Engineer: The target is a TIGR01777 family protein from Bacteriovoracales.

Target sequence: MKVLISGGSGFIGTNITQSLLDHGHEEVRILTRNTANKQGNEQVKYFKWDVENGEMDMAALMGVDAVINLAGENIADSRWSEEKKDKIYNSRINATNLLHDKLKQLKTRGLPLPKKFVSTSAIGIYGDRSDEELTSDSSISSDFLAEVCQHWESSALRIQNLDVDVKIIRVGIVLSSEGGALAKMLPAFNLGLAGRIGDGHQYMSWIHIRDLCDLYRFLIEHDTEKQIINGVAPNPIENIDFTQTLGRVLHRPTLIPLPEFAAKTIFGEMSQIMLGSQKVSCEETKACGFEYSFNFLEAALRDTLKNHSE

Starting minibinder: SEHEERSARERAELRRLIDELERMLDAGAPPYDFRGLASFIFFSLFFSDDADPAALARLMDRFMRIYSR

Predicted complex (target, then binder):
């Protein structure tokens, strides 16, 4: 297949690119704001887009078989000012709307459309749910992250009206040393400053980066009945147990709790990312036929952090 | 601006906390007494949206020098 990836220069996108090429896909196209320092080859090609100005090189969509939509502003690199919230929201909704508008242009001109569109969401859509077991049919929250995810999903679902098969992955906590929540935790662990956050009983529904990338690939390679897919591993874990396991893997102490009031003081509204509890089931994802390589947290952490376990 | 004024107030508070950490370490305080303060300082610096990144970086450098002693 020829596959277009929005947000393809990030750590998830580069891993998906490698997974696609390793599994015999013909070409990966990466949307990027700046092509000046990007050099493609026969298998990986770069195309310019500018979401703020509604511009995209249409060559990116010509003859493409599938689209994977990852684009979005990092939600956890700073506190949530109104400006930051606007960037988080607009980077996702506007990017997805731009893809829709350009696909609609192809349809209006009678040009071929991709058969598959796999878009991204997050398990934060469920909000803080304590130990409730969550599935794709569970109710959604109304907090800021849930609102972003809801509109992100709605924007992607409009693409169905173009006779494109749309799937949505609600992504859990991605385990990678190169990005995401795990990478942001590492400095505190390495300094011996880590510990449970809040009371530590909030559930963390994680997924290894390889399994996440394989899930994106699985959804473009196979037809599935479920449209909303939870991208989480089989064994979600409470924060205290996650923290202790990571400390063991890194050979670092985890004895300094970060109380809820301190997390709220330091992170403000963003503290809901670390204090919120989502116990998300992978059973619907397994029922689609997807097979996990990493079912248990310790093995997943040791694999992604193998250069950190001295 | 309001963001600049807030950033300056937060940097002043963090500077005060770093001074306190340094005093505790100079006095030979055991790790149990200061590591909670150290964690709070680190997380506050690391996740800051400060209007002056260079001033923030200088505070982080000072913290790291003191904590790694």
């Amino acid at each position: 297949m020829k596959v277009l990836i929005s947000g393809g220069s990030g750590f998830i996108g580069t891993n998906i690119t490698q997974s696609l090429l390793d599994h015999g896909h013909e070409e990966v196209r990466i949307l990027t704001r700046n092509t000046a320092n990007k050099q493609g080859n026969e298998q990986v090609k770069y195309f310019k887009w500018d979401v703020e100005n509604g511009e995209m090189d249409m060559a990116a969509l010509m003859g493409v078989d599938a689209v994977i939509n990852l684009a979005g502003e990092n939600i956890a690199d700073s506190r949530w000012s109104e400006e930051k919230k606007d960037k988080i929201y607009n980077s996702r909704i506007n990017a997805t709307n731009l893809l829709h508008d350009k696909l609609k242009q192809l349809k209006t001109r009678g040009l071929p459309l991709p058969k598959k569109f796999v878009s991204t969401s997050a398990i934060g859509i469920y909000g803080d749910r304590s130990d409730e077991e969550l599935t794709s049919d569970s109710s959604i929250s109304s907090d800021f992250l849930a609102e972003v995810c809801q509109h992100w999903e709605s924007s992607a679902l409009r693409i169905q009206n173009l006779d494109v098969d749309v799937k949505i992955i609600r992504v859990g906590i991605v385990l990678s040393s190169e990005g995401g929540a795990l990478a942001k935790m590492l400095p505190a662990f390495n300094l011996g400053l880590a510990g449970r956050i809040g009371d530590g009983h909030q559930y963390m529904s994680w997924i290894h980066i390889r399994d996440l990338c394989d899930l994106y690939r699985f959804l473009i390679e196979h037809d599935t009945e479920k449209q909303i897919i939870n991208g989480v591993a089989p064994n979600p874990i409470e924060n205290i147990d996650f923290t202790q396991t990571l400390g063991r893997v890194l050979h670092r102490p985890t004895l300094i709790p970060l109380p809820e009031f301190a997390a709220k003081t330091i992170f403000g509204e963003m503290s809901q990312i670390m204090l919120g509890s989502q116990k998300v089931s992978c059973e619907e994802t397994k029922a689609c036929g997807f097979e996990y390589s990493f079912n248990f947290l310790e093995a997943a952490l040791r694999d992604t952090l193998k250069n950190h376990s001295e | 601006s309001e963001h600049e004024e807030r950033s300056a107030r937060e940097r002043a508070e963090l500077r005060r906390l770093i001074d306190e950490l340094e005093r505790m370490l100079d006095a030979g305080a055991p790790p149990y007494d200061f590591r909670g303060l150290a964690s709070f300082i680190f997380f506050s610096l690391f996740f800051s949206d400060d209007a002056d990144p260079a001033a923030l970086a200088r505070l982080m450098d000072r913290f790291m020098r003191i904590y790694s002693r």

Analyst: Every structure and every change in binding here comes from a computer prediction, with nothing measured in the lab.

Engineer: What does F42V do in the binder?

Analyst: Predicted binding is about unchanged, so the baseline stays. F42, in the second helix, lies against target P187, A188, L191 and L193. The smaller valine keeps only A188 and L193, and binder Y67 loses its hydrogen bond to the target backbone. New contacts from binder A38 and D49 may compensate.

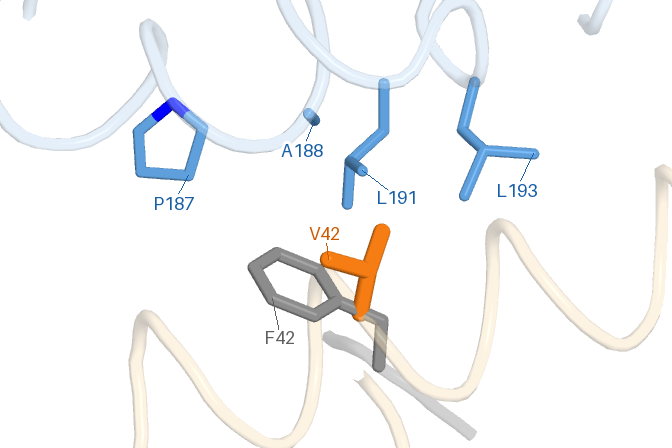
F42V beside target P187, A188, L191 and L193, with the old side chain gray, the new one orange and target residues blue. These views use one predicted model apiece and draw its polar contacts as dashes; the text counts only contacts that most of the models share.

Engineer: How does F63Y fare?

Analyst: It scores far below the baseline. F63, in the third helix, only grazes target L193, and the variant has no reliable binding pose. The added hydroxyl may be awkward in nonpolar surroundings, but so faint a contact explains little.

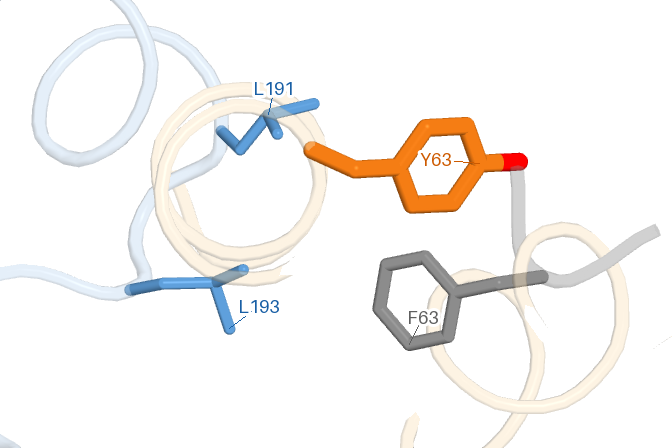
F63Y overlaid on the baseline pose, near target L191 and L193.

Engineer: And R35Q/F40L?

Analyst: That is a large predicted loss. In the second helix, R35 rests on target I256, and F40 covers target T265 and I266. Smaller side chains could weaken both contacts, but the complex is too uncertain to tell which mutation matters.

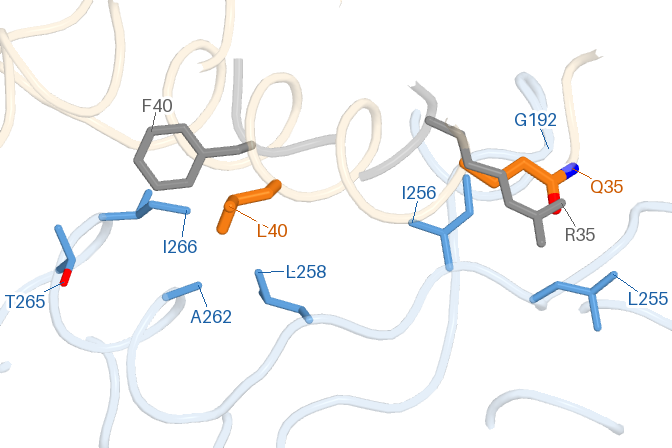
R35Q/F40L with target residues including I256, T265 and I266.

Engineer: What about G36M/Y67M?

Analyst: The pair is expected to hurt badly, and no dependable pose emerges. Binder G36 just brushes target I256, while Y67, in the third helix, sits on target L193 and hydrogen-bonds to the backbone of L191. Methionine has no hydroxyl for such a bond, though either mutation could be responsible.

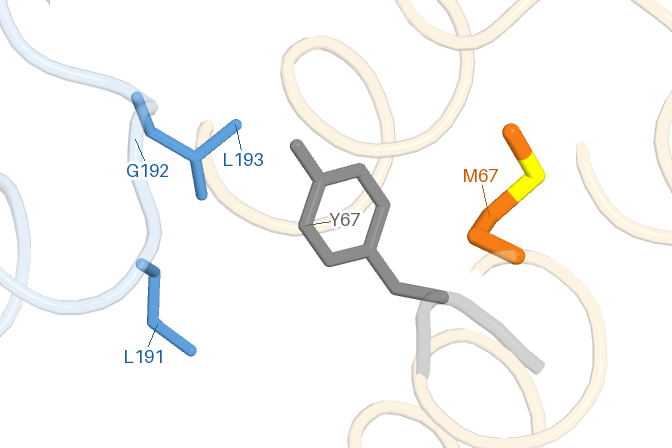
Y67M overlaid on the baseline pose, beside target L191, G192 and L193.

Engineer: What happens with E10K/F43I?

Analyst: It falls far below the baseline, with no convincing placement on the target. E10, in the first helix, forms a salt bridge with target R79, and lysine would put like charges together. F43, in the second helix, fills a nonpolar patch at target A188, I266 and F267 that isoleucine may cover poorly. The two effects can't be separated.

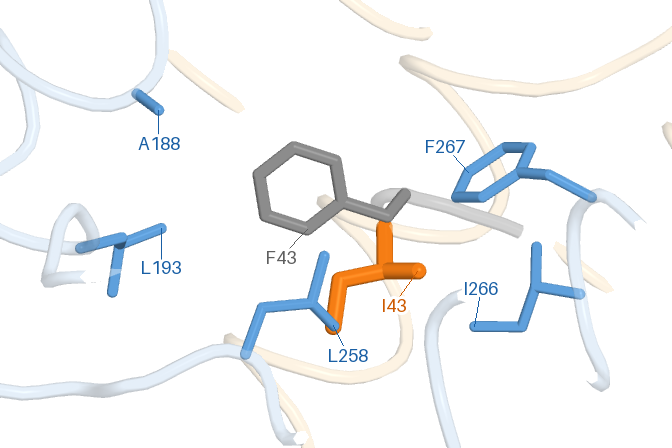
F43I with target residues including A188, I266 and F267.

Engineer: How does S68L do?

Analyst: It brings a predicted gain and becomes the baseline. Serine, near the end of the third helix, has no consistent contact with the target. Leucine reaches target L191, and burying nonpolar surface between the two leucines plausibly helps.

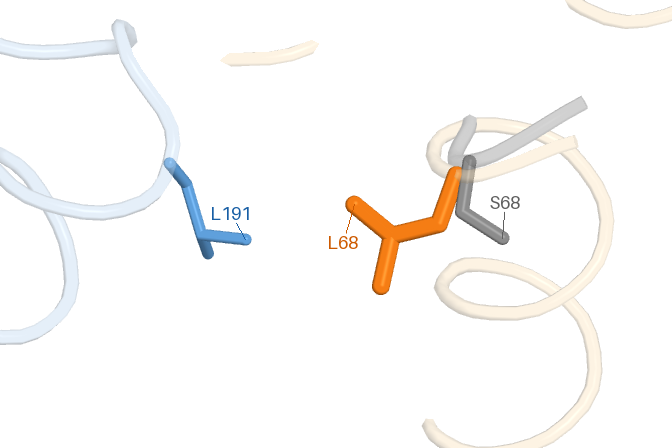
S68L beside target L191.

Engineer: What comes of F42L/F47Y?

Analyst: A large predicted loss, with the pose left unresolved. Binder F42 covers the target patch from P187 to L193, and F47, further along the same helix, lies against target K184 and F267. One mutation removes a ring and the other adds a hydroxyl, but this trial alone can't assign the blame.

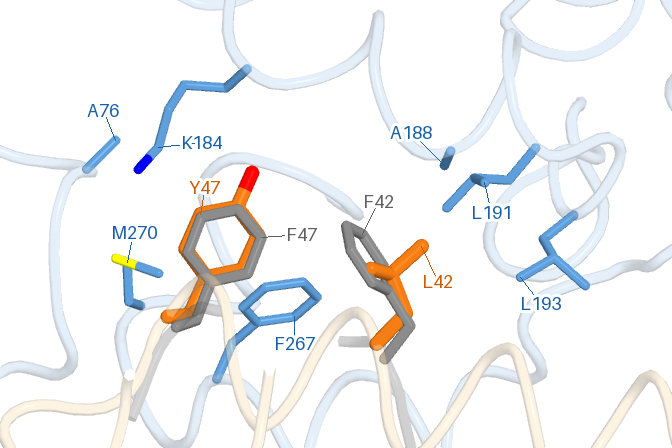
F42L/F47Y with target residues including K184, A188, L191, L193 and F267.

Engineer: And G36Q/F47I?

Analyst: This scores far below the baseline and gives no trustworthy pose. Isoleucine may not reach target K184 and F267 as the ring of binder F47 does. Glutamine also adds bulk near target I256, so the cause remains open.

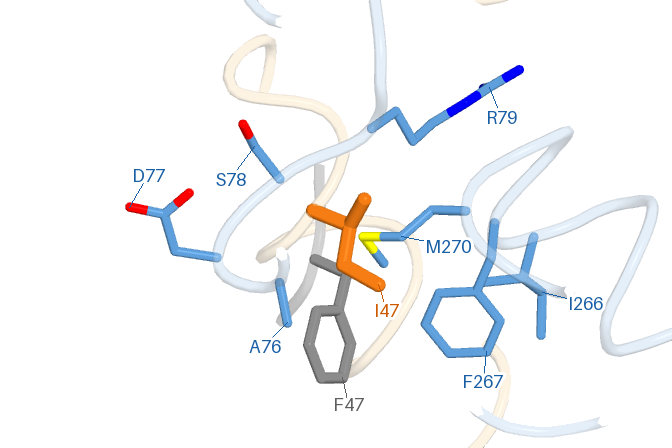
F47I overlaid on the baseline pose, with target residues including R79, F267 and M270.

Engineer: What about F47Y alone?

Analyst: It is expected to help, and it joins S68L in the baseline. Tyrosine keeps target K184 and F267 and adds M270 and M274, while its backbone hydrogen-bonds to the backbone of target R79. That broader fit seems to outweigh the loss of binder S39's hydrogen bond to target L193.

This also points to F42L as the trouble in the earlier pair, at least alongside Y47. Since the smaller valine is tolerated at binder position 42, size alone doesn't explain it.

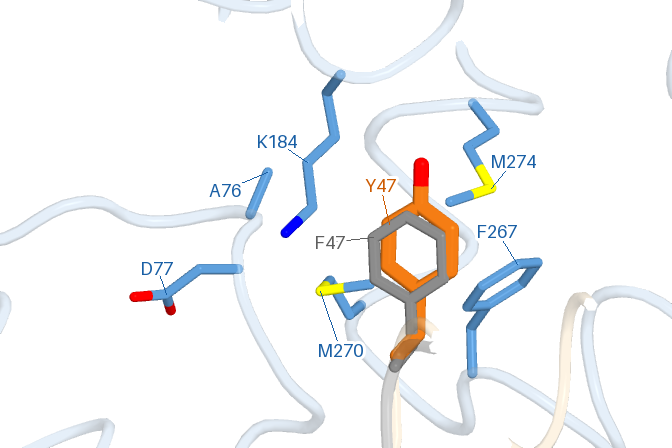
F47Y with target residues including K184, F267, M270 and M274.

Engineer: How does D49E fare?

Analyst: It is a large predicted loss. D49, in the loop after the second helix, makes a salt bridge with target R79. Glutamate has the same charge but is one carbon longer, and it settles against target S78 instead. Binder Y47 also loses its bond to R79 and its contact with M270, which new hydrogen bonds elsewhere apparently don't offset. The geometry of this loop seems to matter.

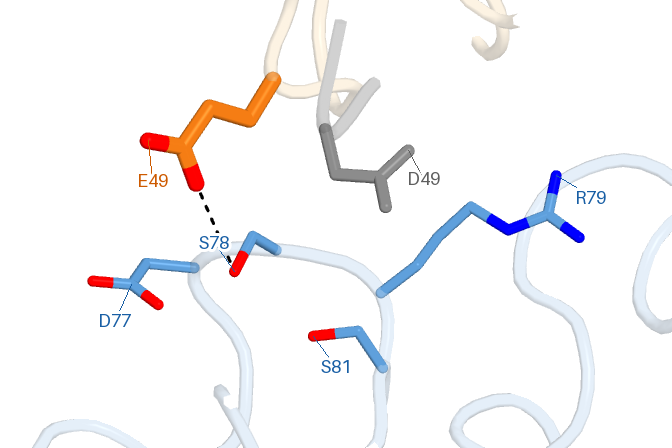
D49E near target D77, S78, R79 and S81.

Engineer: What does G36R do?

Analyst: It scores far below the baseline, with no reliable pose. Glycine, in the second helix, hardly meets target I256. A long, charged side chain might be difficult to accommodate there, but the contacts establish no cause.

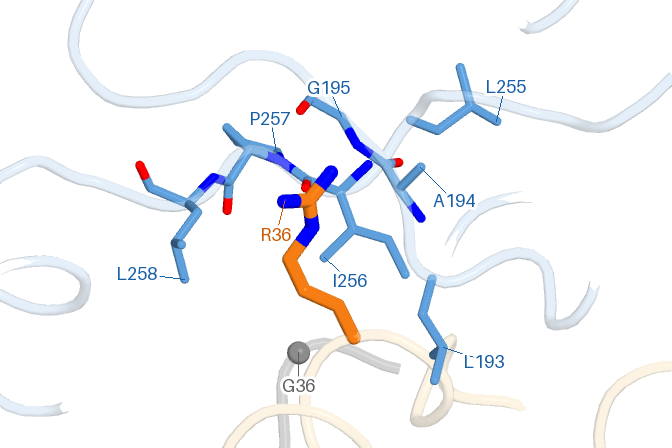
G36R overlaid on the baseline pose, with target residues including L193, I256 and L258.

Engineer: And R6K/F46H?

Analyst: A predicted gain, so both mutations enter the baseline. In the second helix, H46 keeps the phenylalanine's contacts with target K184 and P187 and adds hydrogen bonding with K184, including to its backbone. A ring with polar atoms can do both jobs. Binder F43 loses touch with target F267, and K6, in the first helix, still holds a positive charge near target R79. Histidine is the more visible explanation, but neither mutation is tested alone.

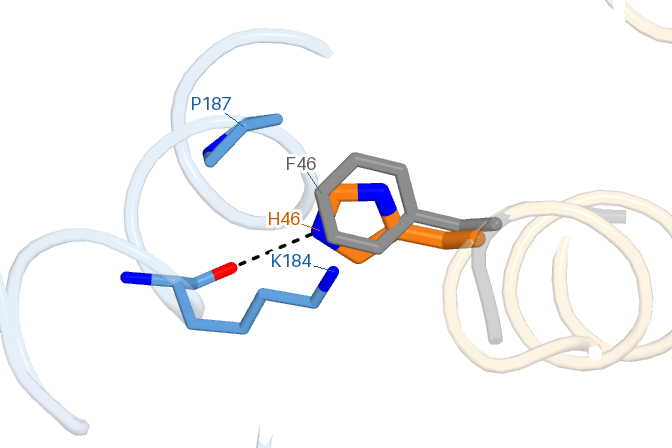
F46H beside target K184 and P187.

Engineer: What about F42Q?

Analyst: It is expected to hurt severely, and the binder's placement becomes uncertain. Glutamine brings a polar amide to the nonpolar target residues P187, A188, L191 and L193. They probably offer little to replace the hydrogen bonds it would make with water.

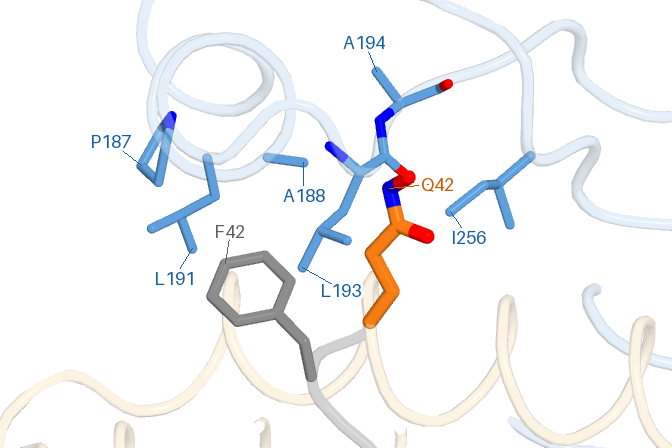
F42Q with target residues including P187, A188, L191 and L193.

Engineer: How does G36R do on the current baseline?

Analyst: Here it scores above the baseline and is carried forward. Like glycine, the arginine only skims target I256. The changes lie elsewhere: binder Y32 now meets I256, binder F40 adds target A262, and binder L68 leaves target L191.

Arginine favors a helix more than glycine does, which may help, but that would apply to the earlier G36R trial too. The backgrounds differ only by R6K/F46H, and the contacts don't explain the reversal.

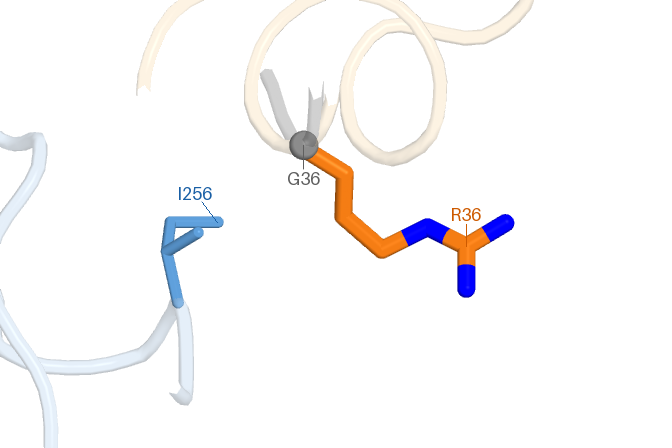
G36R beside target I256.

Engineer: What happens with R35V/F43I?

Analyst: The predicted loss is large, with no credible pose. Valine shortens the binder's reach toward target I256, and isoleucine removes the ring lying on target A188, I266 and F267. Both are beta-branched, which may also strain the helix. F43I appears in two losing pairs, but never by itself.

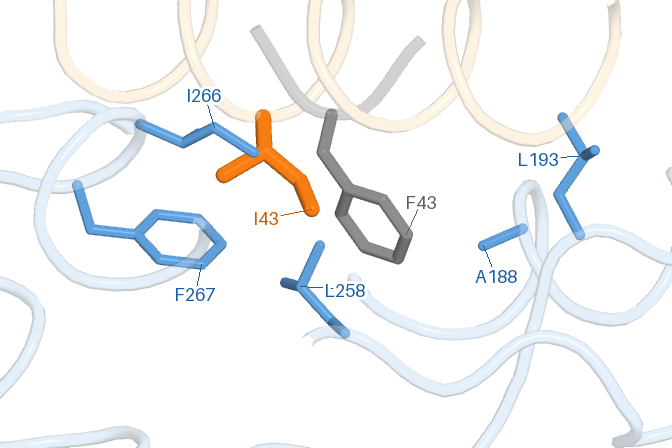
F43I overlaid on the baseline pose, with target residues including A188, I266 and F267.

Engineer: And E10Q?

Analyst: It scores level with the baseline and isn't kept. Neutral glutamine gives up the salt bridge and makes only slight contact with target R79. Binder D49 loses its salt bridge too, while binder K6 is no longer close to that arginine. Relief of this repulsion may balance the losses, or the bridges may contribute little. That suggests D49E's predicted loss involves more than a broken salt bridge.

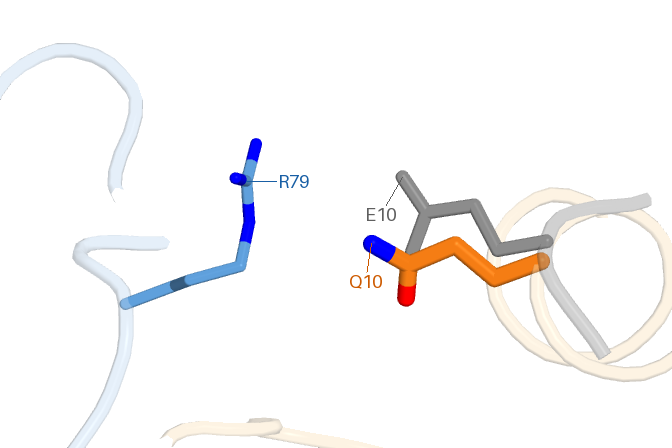
E10Q beside target R79.

Engineer: What about R35D/Y67N?

Analyst: It lands far below the baseline, without a dependable pose. Aspartate puts a short, charged group where binder R35 lies along target I256. Asparagine removes the ring that covers target L191 and L193, and may be too short to hydrogen-bond with the L191 backbone. Either could account for the result.

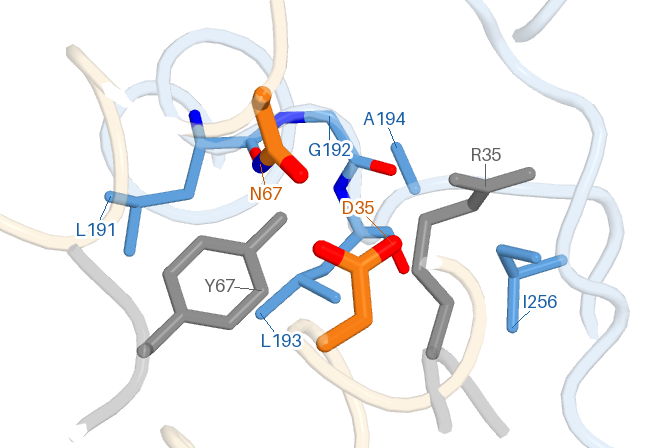
R35D/Y67N overlaid on the baseline pose, with target residues including L191, L193 and I256.

Engineer: Which design is best overall?

Analyst: The one carrying R6K/G36R/F46H/F47Y/S68L. It scores far above the start, and its interface is predicted with confidence.

Final sequence: SEHEEKSARERAELRRLIDELERMLDAGAPPYDFRRLASFIFFSLHYSDDADPAALARLMDRFMRIYLR

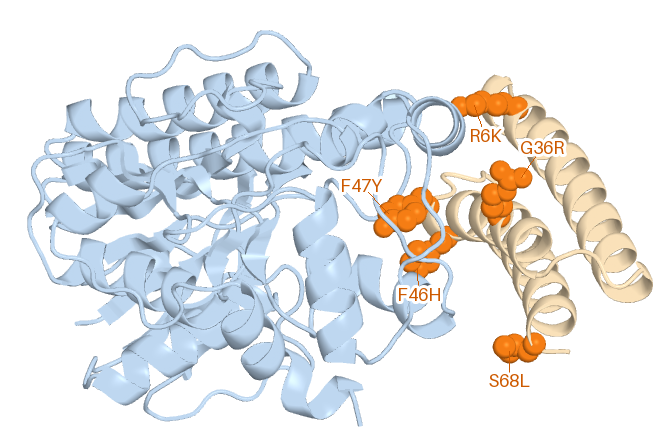
The final complex, with the target pale blue, the binder pale orange and side chains that differ from the start as orange spheres.

Engineer: What does this target want from a binder?

Analyst: The predictions favor a helix that lays rings across a mostly nonpolar surface. Binder F40 and F43 cover the patch around target I266, and F42 covers P187, A188, L191 and L193. From the third helix, M64 and Y67 add cover at target L191, while Y32 and R35 on the second meet target I256. Variants replacing R35, F40, F43 or Y67 all score poorly, though each carries a second mutation.

Rings with polar groups are favored near target K184: tyrosine at binder position 47 and probably histidine at 46. Binder S39 and Y67 supply hydrogen bonds to the target backbone. Near target R79, aspartate is preferred at binder position 49, while the charge at position 10 appears dispensable. Leucine at 68 brings a predicted gain, although its contact doesn't persist, and arginine at 36 does so only with R6K/F46H present.

The predictions argue against glutamine and probably leucine at binder position 42, tyrosine at 63, and the longer glutamate at 49.